# A minibinder interface with the citrate lyase acyl carrier protein

The target was the bacterial citrate lyase acyl carrier protein.

Target sequence: MEIYNKGIAGTLESSDAMITVEPNESGIELYVDSVVMNVYGRQIKELILKTLATLEVAKAKVTVIDKGALECTLKARLECAVYRSCDASRKNIPWENI

Starting binder sequence: SKLLKKLERRKTKFLLKVGMVGSIPQDDPLTRDLLKLAKRYDKKITKSMLKLYKEGDFSEKKIKKTLADIEEGFSEINAKYEELKKQ

Modelled complex:
């Protein structure tokens, strides 16, 4: 999937995360700010990179502001932000596959 | 456990569905009502998930209850989305 626009998903509420996906010239540029950074920072980064690889995203700038989200929440917010950033129209939304 | 992994997978897919509802333009009452419904289920299910992890009580009964809430949420959201498509 190619990233064309800025896509945002999630909130800054407790137990959520706000994820922003933007176009990037080369590779993945990843920024993570997490309330559990010292304990789970490596695991969060690995989850983000694995999810991007599964979505076949080769170039993106990803910003994660995590307020203690579960891994399933992080993955879902990232996937949503990616879809929002790839779709200049809503016709490409995979509604029936979710 | 297998049941917990299923719960986590279904929760991820549910949250993605809620996000895609939020991507629909909110310029008519039916679309706004769909988003309110989706957010209500999201809040209920997220609270239930967090309680399971906080208390460490992964009994089959409690996991199945949360799964049932997820599936109810999918069903209600999909039904309301089909209503909206008829407009």

All structures and binding outcomes described here were predicted by computation rather than measured.

## Binder helix 1 and the contacts around it

The first design carried the binder mutations E8A/G22Y. Both positions lay on helix 1, where E8 had grazed target C72 and G22 had grazed target R84. The pair was predicted to destabilize the complex greatly, and no reliable binding mode emerged. A tyrosine may have been too large for the space beside R84, although its effect could not be separated from that of E8A.

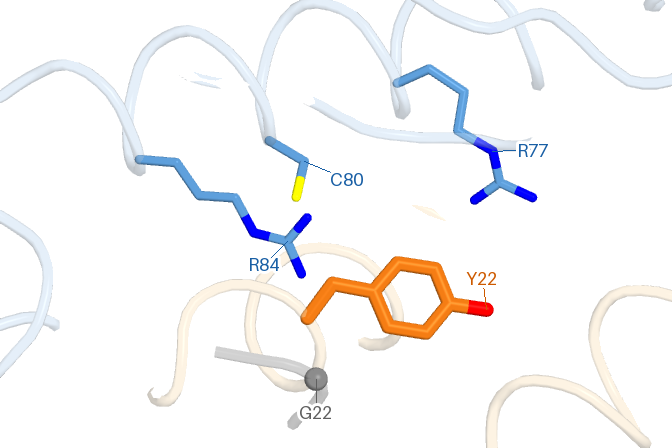
Binder mutation G22Y is shown with the old residue in gray, the new one in orange, and target R77, C80 and R84 in blue. Dashes in these pictures mark polar contacts in a single prediction; the discussion ignores those that don't recur across predictions.

The next design, again made from the starting sequence, carried L16Y. This helix 1 leucine had nestled among target E79, C80, Y83 and I98. A large destabilization was predicted, and the binder could not be placed with confidence. The site probably suited the shape of leucine and could not accommodate a longer, rigid ring with a polar tip.

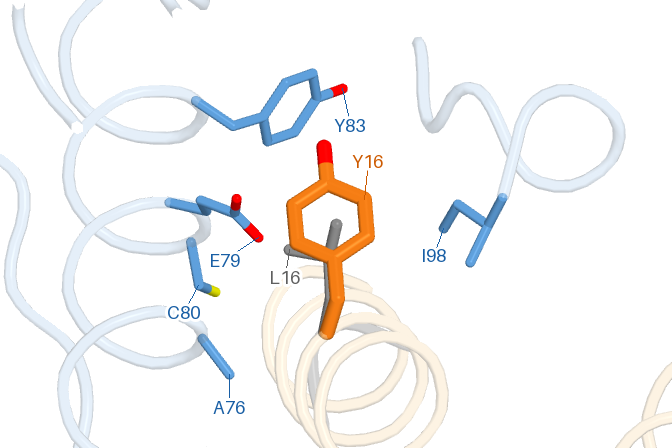
Binder mutation L16Y is shown among target A76, E79, C80, Y83 and I98.

L16V/M20R changed the same leucine together with M20, one helical turn away, which had touched target C80, Y83, I93, W95 and I98. These mutations were predicted to destabilize the complex severely, leaving no dependable arrangement of the chains. Valine is shorter than leucine and less favorable in a helix, while arginine would bring a charge into largely nonpolar surroundings. Either could have been responsible.

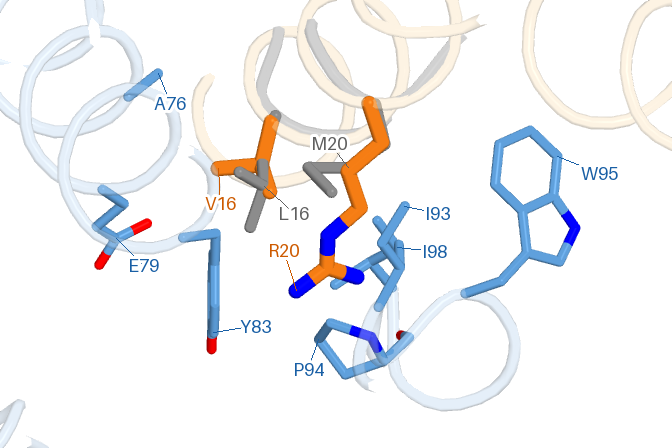
Binder mutations L16V/M20R are laid onto the earlier design's pose, near target A76, E79, Y83, I93, W95 and I98.

V21D replaced a helix 1 valine that had rested against target W95. On its own, it was predicted to be strongly destabilizing. The model gave no trustworthy contacts, but a likely reason was that aspartate offered the indole ring little nonpolar surface and would be costly to shield from water.

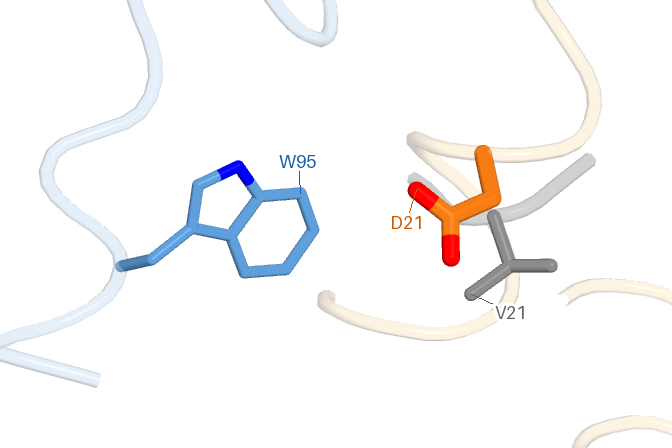
Binder mutation V21D is shown beside target W95.

D42L/N78E involved the other two binder helices. D42 on helix 2 had formed a salt bridge with target R77, and N78 on helix 3 had just reached target W95. The prediction was a less stable complex, with an uncertain binding mode. Leucine could not preserve the salt bridge, which may have contributed, as may the new charge near W95.

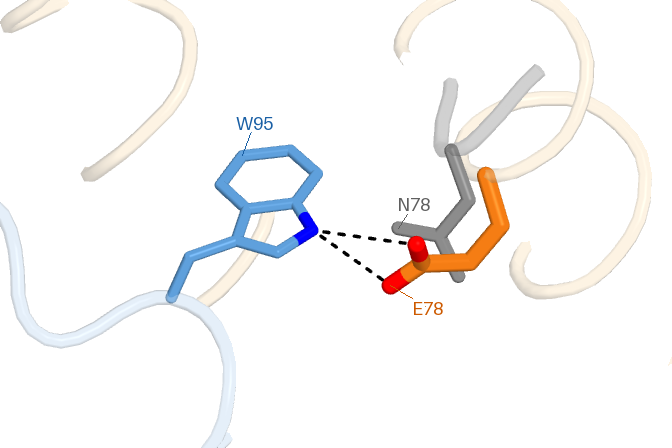
Binder mutation N78E is shown near target W95.

In L15Y/G22Q, both mutations fell on helix 1. L15 had lain against target T73 and A76, while G22 had been at the fringe of target R84. Together they were predicted to destabilize the complex greatly, and the binder found no well-defined position. Both added bulk, so crowding between the binder helix and the target was a plausible cause.

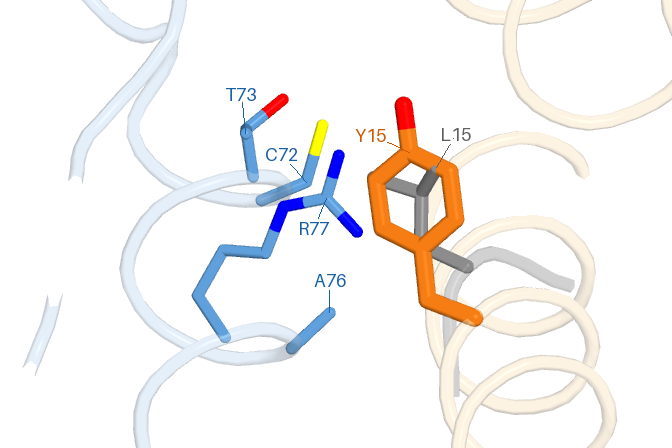
Binder mutation L15Y is shown with target C72, T73, A76 and R77.

L15K/Y81I altered that leucine again, along with the helix 3 tyrosine that had leaned on target W95. Here too the predicted destabilization was large, with no reliable structure for the complex. Lysine may have been a poor partner for the small patch at target T73 and A76, and isoleucine lacked the broad face of tyrosine. The starting sequence remained the best design so far.

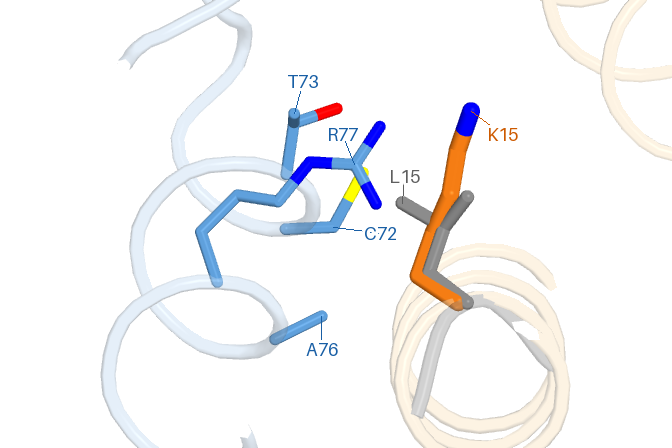
Binder mutation L15K is laid onto the earlier design's pose, beside target C72, T73, A76 and R77.

## The target's C72 patch and the site around binder position 20

M49W changed a helix 2 methionine that had contacted L70 in a target loop. It was predicted to stabilize the complex. The tryptophan kept the contact with L70 and also reached target C72, while binder K11 lost its contact with C72 and binder L50 lost those with target S15 and L70. Broader coverage by the indole ring apparently outweighed these losses. This became the best design so far, and W49 was carried forward.

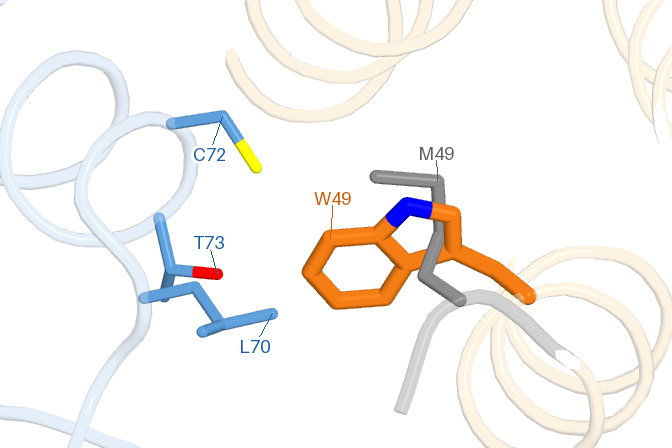
Binder mutation M49W is shown with target L70, C72 and T73.

On that background came M20T/Y53V. M20 had occupied the nonpolar site around target Y83 and I93, and Y53 on helix 2 had rested on target L70. The complex was predicted to be far less stable, and its geometry was uncertain. Both replacements were short and branched near the backbone, so they may have fallen short of the surfaces their predecessors covered.

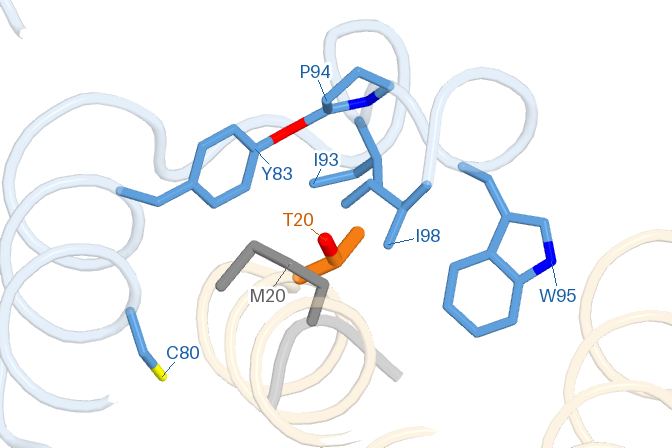
Binder mutation M20T is shown among target C80, Y83, I93, P94, W95 and I98.

E8N/T12S lay near the beginning of helix 1. E8 had only brushed target C72, whereas T12 had hydrogen-bonded to the C72 backbone and touched target C72, K75 and A76. The pair was predicted to stabilize the complex greatly. N8 made fuller contact with C72, and S12 kept both the hydrogen bond and its contact with C72 while giving up K75 and A76.

Smaller side chains may have let the helix settle more comfortably, although neither mutation was tested alone. Both joined W49 in the new best design so far.

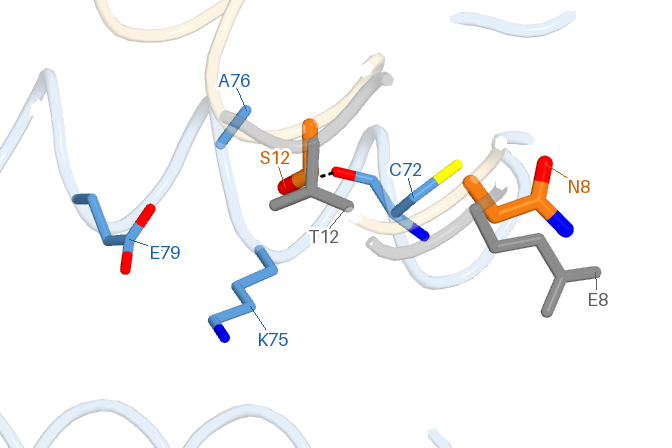
Binder mutations E8N/T12S are shown with target C72, K75, A76 and E79.

M20F was then made by itself. In the best design so far, M20 touched target C80, Y83, I93 and I98. Predicted stability was essentially unchanged. The phenylalanine lost target C80 but added P94 and W95, and binder F74 gained a contact with target I98. One large hydrophobic residue seemed able to stand in for another without a net benefit, and M20 was retained.

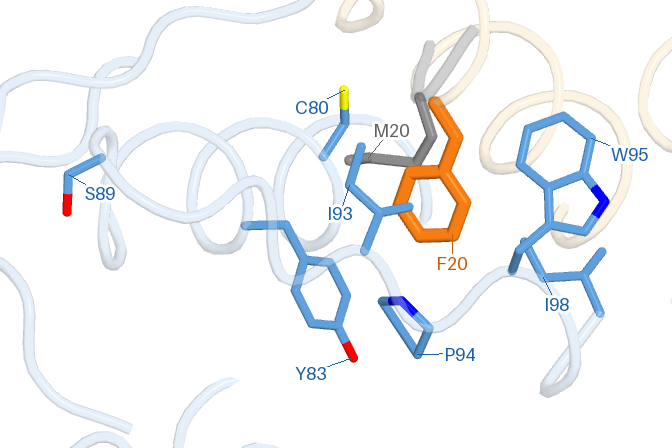
Binder mutation M20F is shown among target C80, Y83, I93, P94, W95 and I98.

M20S/Y81F changed the same methionine and removed the hydroxyl from the binder tyrosine next to target W95. This combination was predicted to destabilize the complex severely, and no credible binding mode remained. Because phenylalanine preserved the ring at position 81, the likelier cause was a small, polar serine leaving the nonpolar site unfilled, though the design did not isolate it.

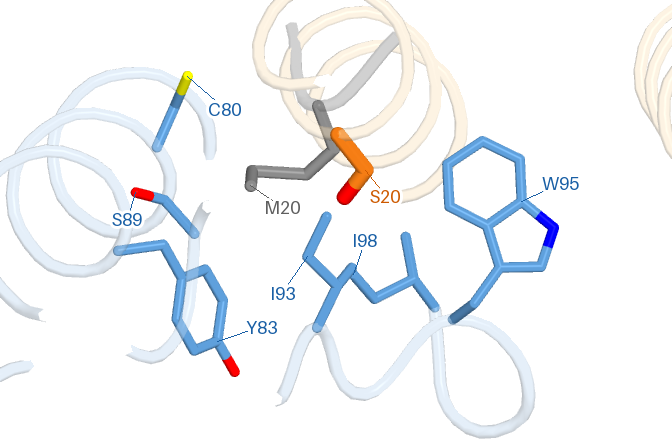
Binder mutation M20S is laid onto the earlier design's pose, among target C80, Y83, I93, W95 and I98.

## The two ends of the interface

K17Q/N78D faced the target's C-terminal end. K17 on helix 1 had hydrogen-bonded to the backbone of target W95 and lain along W95 and I98, while binder N78 had skimmed W95. The predicted result was a much less stable complex. Q17 still touched both residues but lacked the hydrogen bond, and D78 made no lasting contact, although binder I24 now reached target I93. The missing bond or the shift toward negative charge may have been costly.

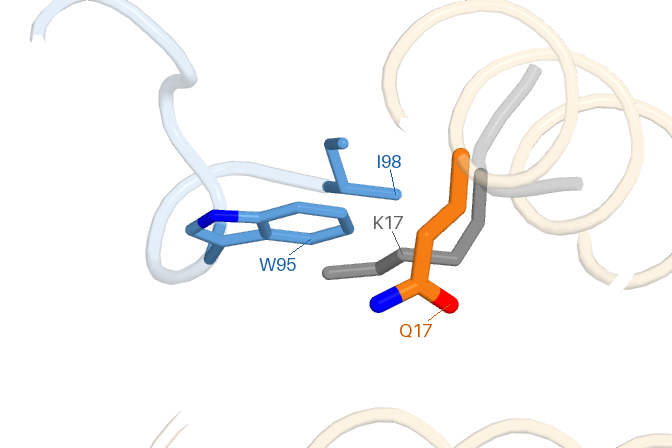
Binder mutation K17Q is shown with target W95 and I98.

K13Y/S23Q changed two helix 1 residues: K13, in marginal contact with target I98, and S23, hydrogen-bonded to target R84. It was predicted to destabilize the complex strongly. Yet Y13 still grazed I98, and Q23 kept the hydrogen bond, pressed against R84 and added a backbone hydrogen bond with target R90. These contacts did not explain the outcome.

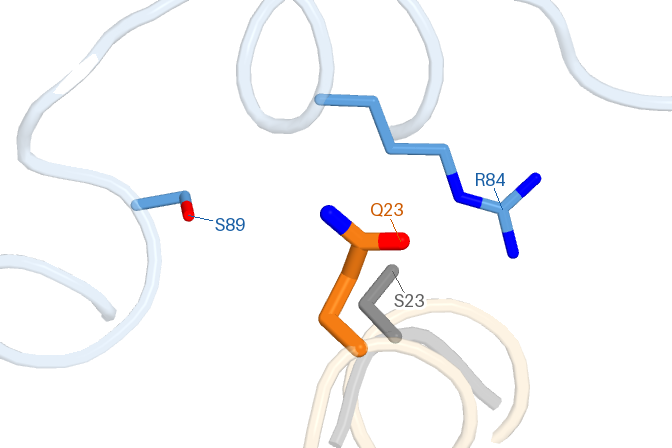
Binder mutation S23Q is shown near target R84 and S89.

K13H/Y53L paired another replacement of that lysine with a change to the helix 2 tyrosine lying on target L70. The mutations were predicted to destabilize the complex. H13 made only glancing contact with target K75 and I98, L53 scarcely reached L70, and binder N8 lost its hold on target C72. Looser packing around L70 and C72 was a possible cause, although the loss of K13 could also have mattered.

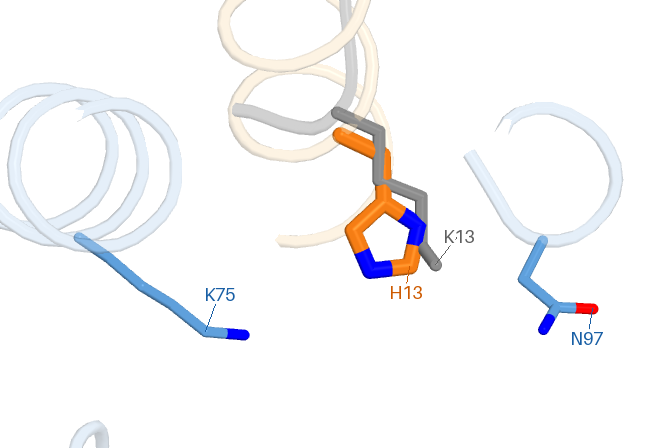
Binder mutation K13H is shown near target K75 and N97.

S12L/Y81W replaced the serine bonded to the backbone of target C72 and the tyrosine beside target W95. A large loss of stability was predicted, with the binder's placement unresolved. Leucine had no hydroxyl for the hydrogen bond and needed more room than serine or threonine. The bulkier ring at binder position 81 may have added to the difficulty. E8N/T12S/M49W remained the best design so far.

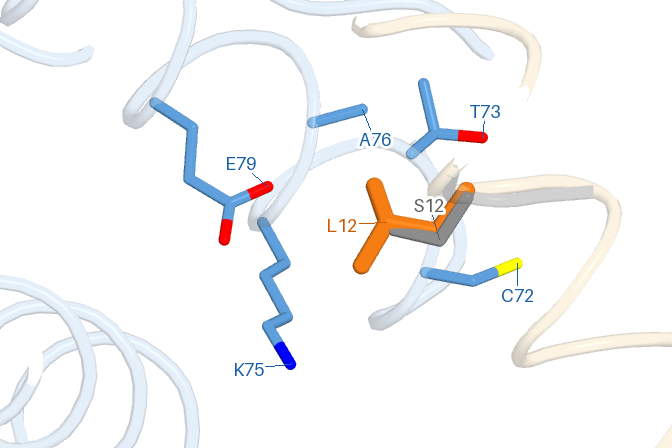
Binder mutation S12L is laid onto the earlier design's pose, near target C72, T73, K75, A76 and E79.

K11Y/W49M changed a helix 1 lysine that had no persistent target contact and restored methionine where W49 had covered target L70 and C72. This design was predicted to stabilize the complex. Y11 now lay against C72, M49 only brushed L70 and C72, and binder I24 picked up target I93.

Since methionine had earlier been less favorable than tryptophan, the tyrosine plausibly compensated by covering C72 from helix 1. However, the background had changed in the meantime, and K11Y was not tested alone. Both mutations were kept in the new best design so far.

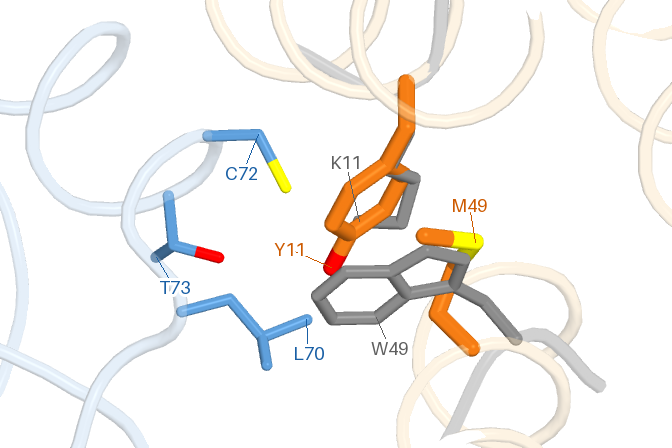
Binder mutations K11Y/W49M are shown with target L70, C72 and T73.

S23E put a negative charge on helix 1 where serine had hydrogen-bonded to target R84. It was predicted to leave the stability of the complex about the same. E23 lay against R84, formed salt bridges with target R84 and R90, and made a backbone hydrogen bond with R90. Binder P25 also met R90, while binder I24 lost target I93. That loss, together with the cost of removing water from charged groups, may have offset the new interactions. S23 was retained.

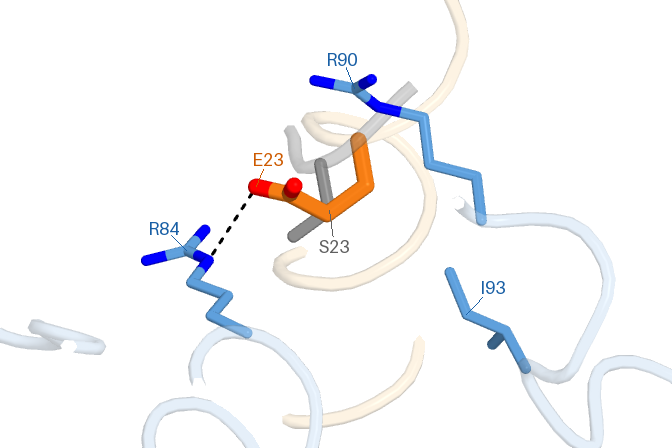
Binder mutation S23E is shown with target R84, R90 and I93.

## The interface as a whole

The best design overall carried E8N/K11Y/T12S, with position 49 back at its original methionine. It was predicted to form a much more stable complex than the starting binder, and its interface was modelled with confidence.

Final binder sequence: SKLLKKLNRRYSKFLLKVGMVGSIPQDDPLTRDLLKLAKRYDKKITKSMLKLYKEGDFSEKKIKKTLADIEEGFSEINAKYEELKKQ

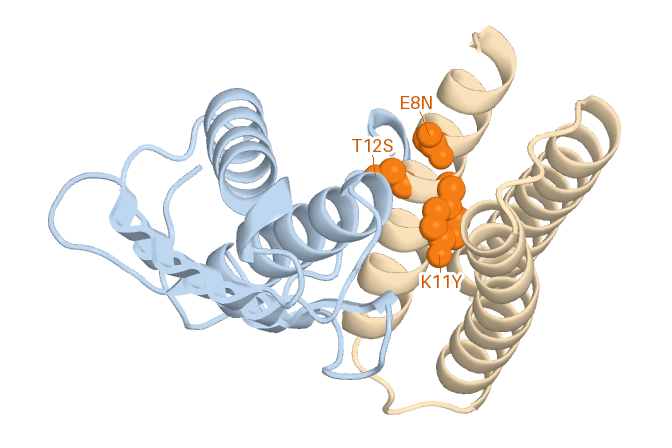
The whole final complex is shown with the target in pale blue, the binder in pale orange, and the side chains that differ from the start as orange spheres.

The predictions favored a binder whose first helix presented a hydrophobic face: L15 against target T73 and A76, L16 and M20 around target C80, Y83 and I98, and V21 against target W95. Leucine was preferred to tyrosine at position 16, and valine to aspartate at 21. Position 20 accepted methionine or phenylalanine, while designs with a small polar or charged residue there fared poorly, always alongside a second mutation.

The predicted gains clustered around target C72. There the favored binder had asparagine at 8, a small hydrogen-bonding serine at 12, and an aromatic side chain against the cysteine, supplied by Y11 in the best design and by W49 earlier. Supporting contacts came from binder K17 and Y81 at target W95, binder Y53 at target L70, and binder S23 and the G19 backbone at target R84.

On the less certain evidence of paired mutations, the predictions argued against bulky residues at binder positions 12 and 22, acidic residues at 78, and replacement of K13, L15, K17, D42, Y53 or Y81. Extra polar contacts from position 23 brought no predicted gain. What the predictions favored most was a well-fitted nonpolar face with snug packing around target C72.